A protein surface that mixes carboxylates with small nonpolar side chains poses a chemical problem: a binder must cover the nonpolar groups without stripping water from charges it cannot pair. The site considered here, on the cation-transporting ATPase PacS from Moraxella, was such a surface, assembled from helix, strand and loop. The binder was a helical miniprotein of 91 residues. All structures were computed, and every verdict on binding came from a prediction rather than a measurement.

Target sequence: MSVETLTLKVYGMTCEGCETSVINAVSELAGVQDVEVNRPLEQAVVTYDDEVLDKIQIINAVESAGFSTT

Starting binder: HEIERYVRMIAAARSHEERERLAVGLRRAVRREFERRVRGMSEREARRVLRRFAAEFRGYVDPISSREVRRFILMHFYMAAAEVVKEIRAR

Predicted starting complex, target first:
């Protein structure tokens, strides 16, 4: 089954719009089915189709939006 | 039904050019059907519908033996669905 869940630590979400920014960046990737961002937990949980999308692309999208994943 | 027909036609296509033309039709059909399923819904609700819709869609795609063809079809499905979700978010 190609549907995977990635739980990702996301640092730097210090603003009211930060959760939305992460959601937007990830949601625009072809292959993403769902994204939930929890700023207090510094976490994003992404459901995606790994036949279409690599987890590295998800990580890159979050980092390009201005947030650290390491 | 229309989405399944496009999947079958793409799988049977003999050239990249033909597949590209059919992909336009697939995206339109996917968009039309997904919009219908999520009419009036919030983004969160639409994402839940997307998960179920994607599972249904993979039923048409999984039997195709070529990994390249399956990936092509899935990419266009998700592209069309993502556009609908983005429009809901912007409201």
């Amino acid at each position: 089954m190609s549907v995977e869940t990635l739980t990702l630590k996301v640092y730097g979400m210090t603003c009211e719009g930060c959760e939305t920014s992460v959601i937007n960046a990830v949601s625009e990737l072809a292959g993403v089915q769902d994204v939930e961002v929890n700023r207090p937990l510094e976490q994003a949980v992404v459901t995606y189709d790994d036949e279409v999308l690599d987890k590295i692309q998800i990580i890159n999208a979050v980092e390009s939006a201005g947030f650290s994943t390491t | 039904h229309e989405i399944e027909r496009y999947v079958r036609m793409i799988a049977a296509a003999r050239s990249h050019e033909e597949r590209e033309r059919l992909a336009v039709g697939l995206r339109r059909a996917v968009r039309r059907e997904f919009e219908r399923r999520v009419r009036g819904m919030s983004e969160r609700e639409a994402r839940r519908v997307l998960r179920r819709f994607a599972a249904e869609f993979r039923g048409y795609v999984d039997p195709i033996s070529s990994r390249e063809v399956r990936r092509f079809i899935l990419m266009h499905f998700y592209m069309a669905a993502a556009e609908v979700v983005k429009e809901i978010r912007a409201r």

In the starting model, the binder's third and fourth helices faced the target. From helix 3, R47 formed a salt bridge with target D34, L50 lay against target Q33, and R58 paired with target D49 and E51. From helix 4, R70 also paired with E51, L74 and M75 covered target V52, and Y78 rested on the target loop at A30 and G31. Each variant was made from the running best, initially this design, and compared with it. Substitutions always refer to the binder.

With R58I+Y78H+A82H, predicted binding weakened greatly. The variant could not be placed reliably on the target, so only its former contacts offered clues. Isoleucine could not reproduce the salt bridges of R58, and histidine was shorter than Y78, which had hydrogen-bonded to target Q33 and D49. Position 82, on helix 4 near target S27, also became bulkier. Any of these changes could have contributed.

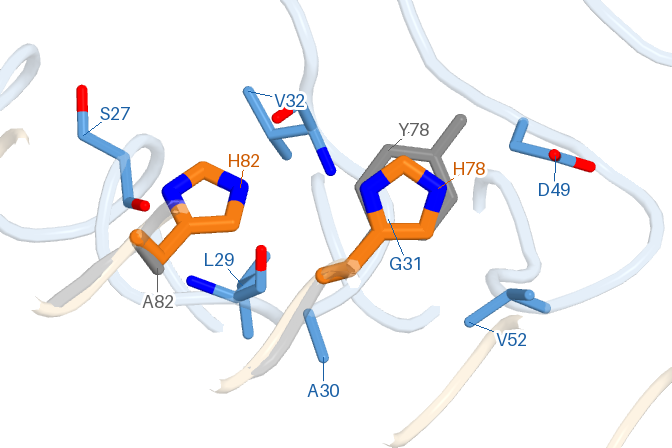
Y78H and A82H laid onto the earlier pose near target S27, A30, G31 and D49, with old side chains gray, new ones orange and target residues blue. Here and below, any dashes link polar atoms that lie close in one sampled model; the text follows the consensus of the predictions, so the two can differ.

The computed outcome for R44Y+R58E+R70P was negative for binding, and no dependable pose emerged. Binder R44 had only grazed target E36, but R58 and R70 had both paired with target E51. Glutamate at 58 would be expected to repel the carboxylates that arginine had attracted, while proline at 70 removed a charge and could have distorted helix 4.

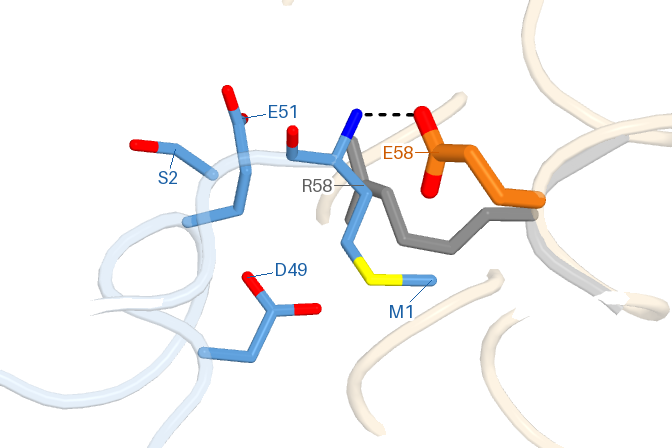
R58E with target M1, S2, D49 and E51.

For the R51H+Y78K+M79E variant, predicted affinity declined steeply, and the binding geometry was uncertain. Binder R51 on helix 3 and M79 on helix 4 had made only marginal contact, with target Q33 and A30 respectively. The loss of Y78 was therefore the likeliest cause, though it was not isolated. A flexible lysine offers little of the flat surface that an aromatic ring can lay against a glycine-containing loop.

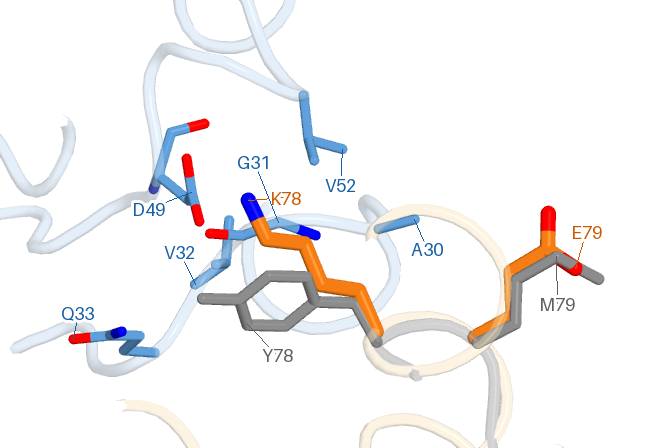
Y78K and M79E superimposed on the earlier pose, near target A30, G31, Q33, D49 and V52.

With L50F+V85K, the binder was predicted to hold the target more tightly. Phenylalanine kept the contact that leucine had made with target Q33, now with a broader face. On helix 4, V85 had lacked a steady partner, whereas the longer lysine donated a hydrogen bond to the backbone of target S27. Helix 3 also rearranged its contacts: R47 left target D34 and V35 for I23, while binder R51 settled against D34 and A54 against Q33. Neither substitution could be credited separately, and both were carried forward in the new running best.

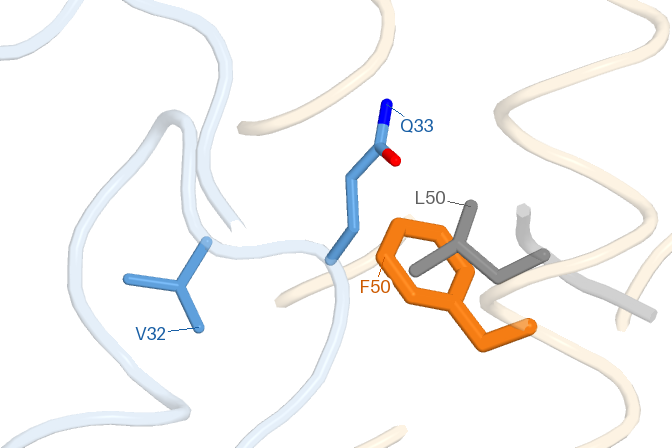
L50F beside target V32 and Q33.

With R47K+R67Y+R70H, modelled binding weakened sharply, leaving no trustworthy pose. Binder R47 had packed against target I23, R67 had brushed E51, and R70 had formed a salt bridge with E51. Tyrosine is neutral and histidine mostly so, and the variant thus offered less positive charge to this glutamate. The shorter lysine at 47 may have added to the loss.

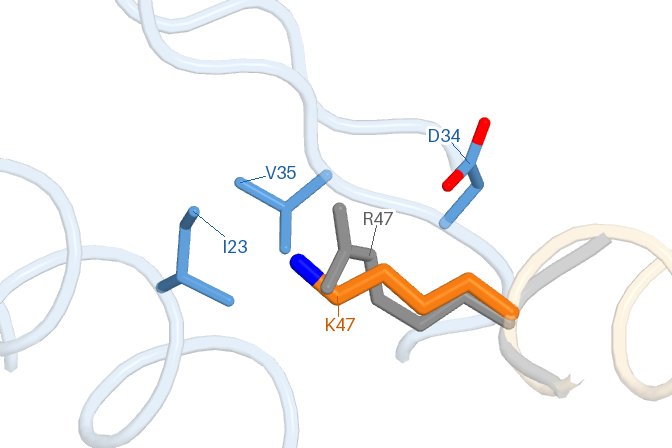
R47K laid onto the earlier pose, with target I23, D34 and V35.

Against the running best, F50H+R70L+L74M was computed to be strongly negative for binding. Its position on the target was unresolved. Leucine could not replace the salt bridge between binder R70 and target E51. The other substitutions put a more polar ring where F50 had covered target Q33 and a more flexible chain where L74 had covered E51 and V52, so several contacts were at risk together.

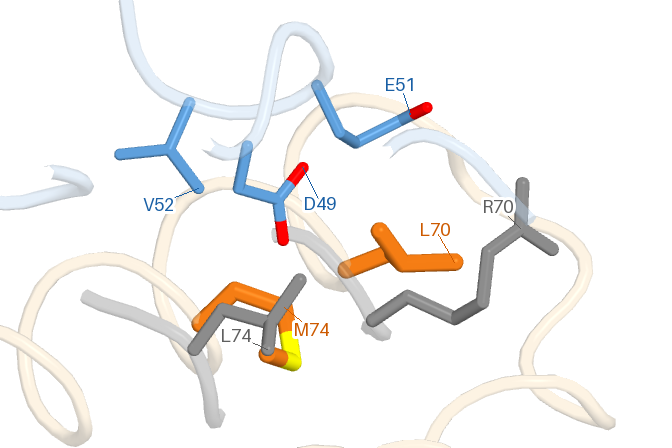
L74M and R70L near target D49, E51 and V52.

For the M75R variant, predicted affinity declined. Methionine had packed against target A30 and V52, whereas arginine merely skimmed V52. On helix 3, R47 and R51 also lost their packing against target I23 and D34. In this setting, the binder appeared to have surrendered nonpolar contact without gaining a partner for the new charge.

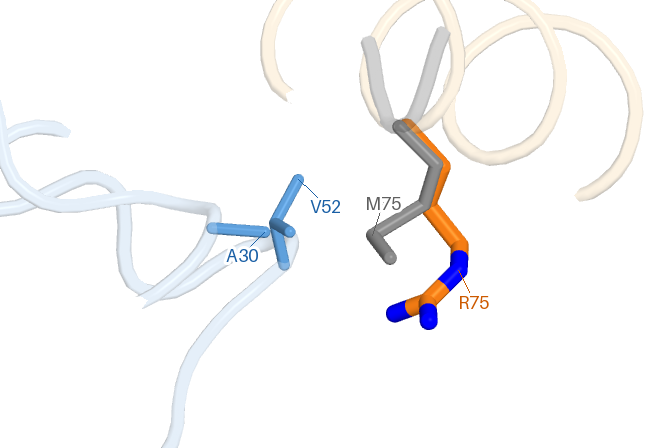
M75R with target A30 and V52.

With E43I+R51V, the modelled binder held the target less tightly. Binder E43 had scarcely reached target N24, and isoleucine found no steady contact. Binder R51, however, had both packed against target D34 and formed a salt bridge with it, and the short, neutral valine retained only a glancing touch. That loss plausibly explained the result, together with the departure of R47 from target I23.

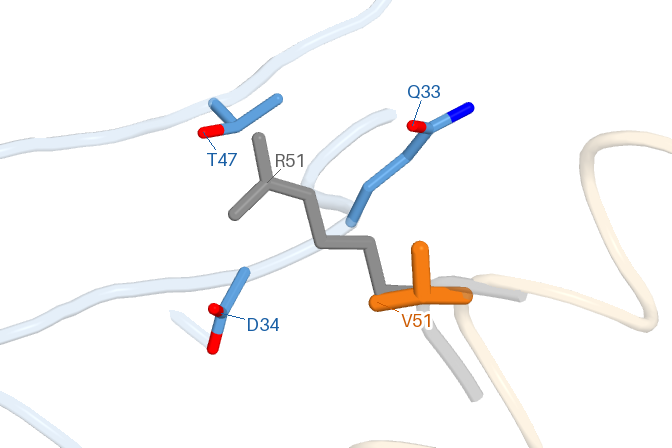
R51V near target Q33, D34 and T47.

With R47Y+Y78M, predicted binding weakened greatly, and no reliable complex was obtained. Methionine preserved nonpolar character at 78 but lacked both the ring that had covered the target loop and the hydroxyl available to target Q33 and D49. Tyrosine at 47 meanwhile removed a positive charge near target I23 and D34, so the two effects could not be separated.

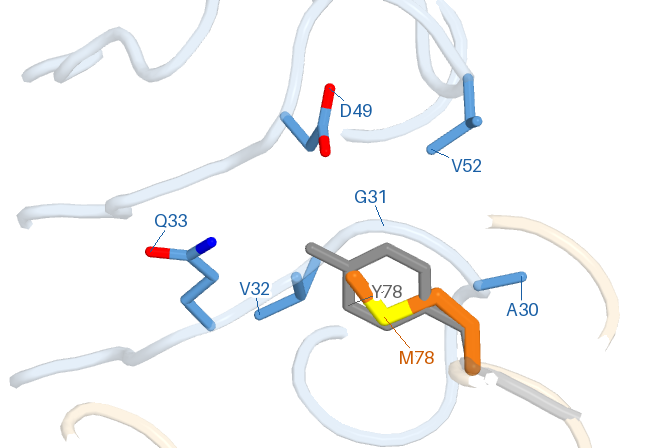
Y78M superimposed on the earlier pose, among target A30, G31, Q33, D49 and V52.

The computed outcome for L74K was positive for binding. Leucine had packed against target E51 and V52 but offered nothing to the nearby charges. Lysine packed against V52 and D49, formed salt bridges with D49 and E51, and hydrogen-bonded to target S2. Its hydrocarbon stem and charged tip evidently suited a place where nonpolar and acidic groups adjoined. Binder R58 gave up those same polar partners and turned to target V3 and Q33, so it remained engaged. K74 was carried forward in the running best.

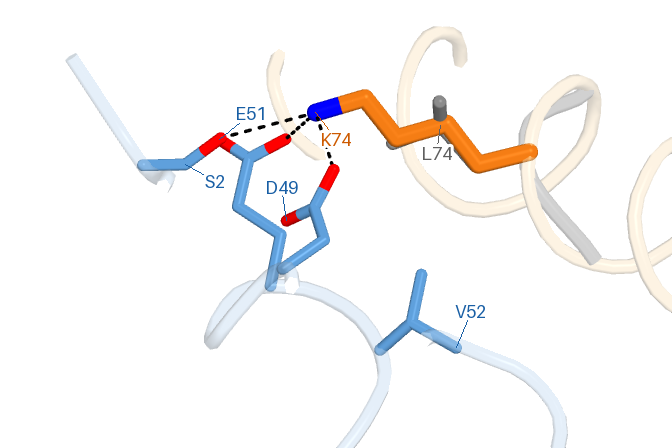
L74K with target S2, D49, E51 and V52.

For the R47K+R70E+Y78K variant, predicted affinity fell steeply, with no credible pose to inspect. R70E placed a negative charge opposite target E51, and Y78K removed the ring from target A30, G31 and V52. R47K shortened the side chain that had reached target I23. The benefit of lysine at 74 had not extended to this combination, probably because a charge helps only when well placed.

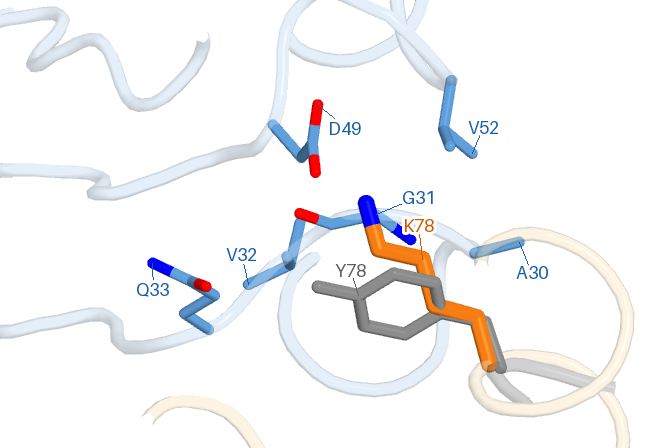
Y78K laid onto the earlier pose, near target A30, G31, D49 and V52.

With M75I+A82G+K85L, the binder appeared in the model to bind less tightly. Isoleucine made only faint contact with target V52, glycine lost the light touch of alanine on target E28, and leucine could not donate the hydrogen bond that K85 had made to the S27 backbone. Glycine may also have loosened helix 4. Binder R47 left target I23, and new packing of R71 against target E51 apparently did not compensate.

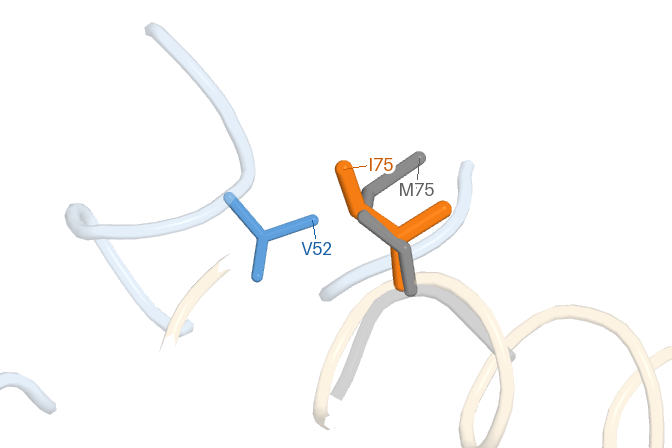
M75I beside target V52.

With A82Y, predicted binding weakened. Alanine had hardly reached target E28, whereas tyrosine packed against it, and no other contact changed. The contacts did not explain the decline, but the result showed that added packing need not improve a prediction.

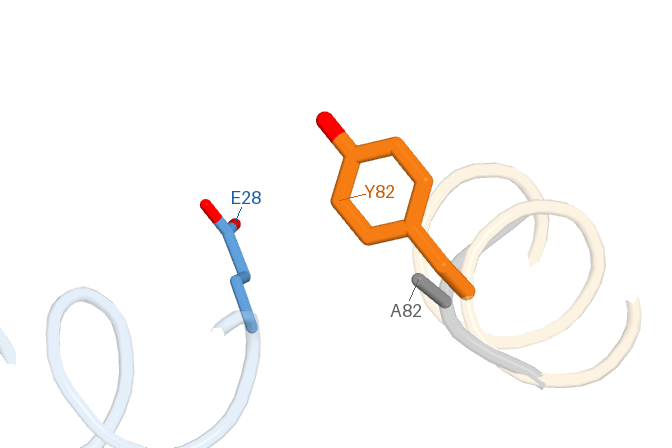
A82Y beside target E28.

Against the running best, R31I+M75R+A82Y was computed to be positive for binding. Binder position 31, on helix 2, had no steady target contact before or after. R75 exchanged methionine's packing on target V52 for light contact with A30 and V52, while Y82 packed against both S27 and E28. Binder R47 left target I23 to form salt bridges with D34 and E36, binder R51 released D34, and R70 added packing against target E51.

M75R and A82Y had each been unfavorable alone, although M75R had been tested before K74 was present. Their effects therefore seemed to depend on context, perhaps through a shift in how the helices sat. R31I might have contributed indirectly, but it was never isolated. All three were carried forward in the running best.

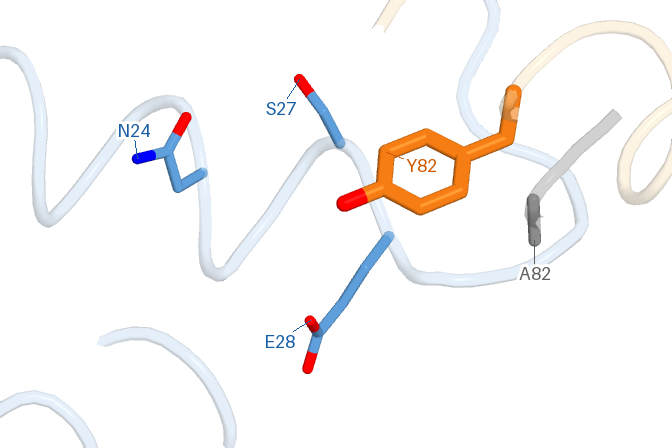
A82Y with target N24, S27 and E28.

For the R47Q+R70K variant, predicted affinity declined sharply. Neutral glutamine traded the salt bridges with target D34 and E36 for a hydrogen bond to the Q33 backbone. Lysine at 70 kept the salt bridge with target E51 but lost the packing. Binder Y78 gained contacts with target Q33 and V52, while K85 released the V32 backbone and R89 left I23. The lost charge at 47 was a plausible main cause, though R70K could have shared responsibility.

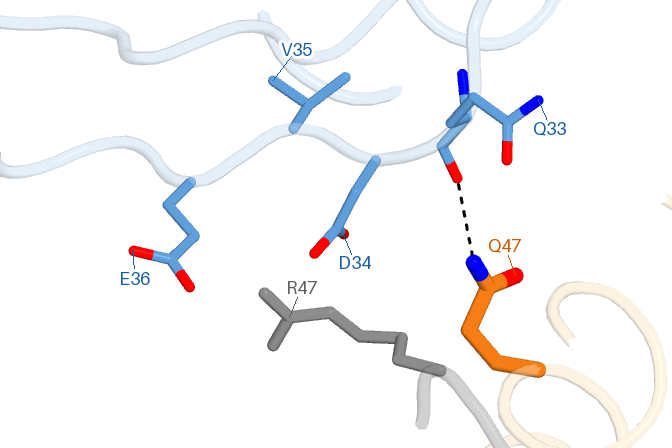
R47Q near target Q33, D34, V35 and E36.

With Y78W, the binder was predicted to bind far less tightly. Tryptophan still covered target A30 and G31 and extended to V32 and Q33, but it lost the packing and hydrogen bond that tyrosine had made with D49. Binder F50 also lost contact with Q33, possibly because the larger ring crowded it. This single substitution suggested that aromatic character was insufficient, and that tyrosine's size and hydroxyl mattered.

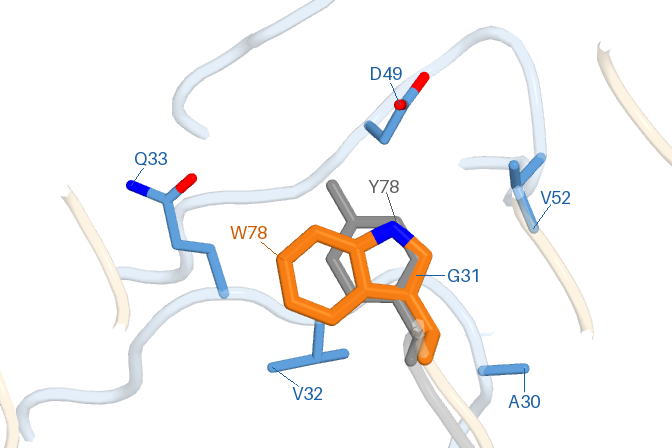
Y78W among target A30, G31, Q33, D49 and V52.

The best design overall carried R31I+L50F+L74K+M75R+A82Y+V85K. It was predicted to bind far better than the starting design, and its interface was modelled with confidence.

Best binder: HEIERYVRMIAAARSHEERERLAVGLRRAVIREFERRVRGMSEREARRVFRRFAAEFRGYVDPISSREVRRFIKRHFYMAAYEVKKEIRAR

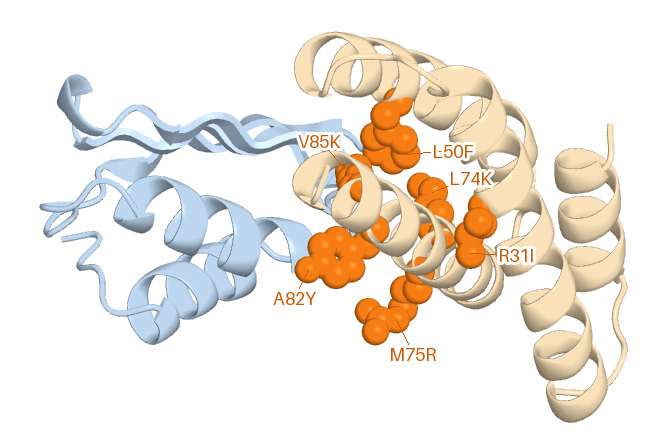
The whole final complex, with the target pale blue, the binder pale orange and side chains that differ from the start shown as orange spheres.

The predictions favored a tyrosine at binder position 78, covering target A30 and G31 and hydrogen-bonding to D49, flanked by long, positively charged side chains. Lysine at 74, which served target D49, E51 and V52 together, had the clearest support as an improvement. Arginine was favored at 70 for target E51, at 47 for D34 and E36, and at 58 for V3 and Q33, although none was tested alone. Binder R71 and R89 added contacts with target E51 and I23. Phenylalanine at 50, against target Q33, and lysine at 85, reaching the target backbone, were favored as a pair, whereas R75 and Y82 were favored only together and alongside I31.

The predictions argued against replacing Y78, even with another aromatic residue, and against combinations that put acidic or neutral side chains at 47, 58 or 70. Added bulk or charge offered no dependable gain in itself, and appeared most useful where it paired with a target group while keeping the nearby nonpolar surface covered.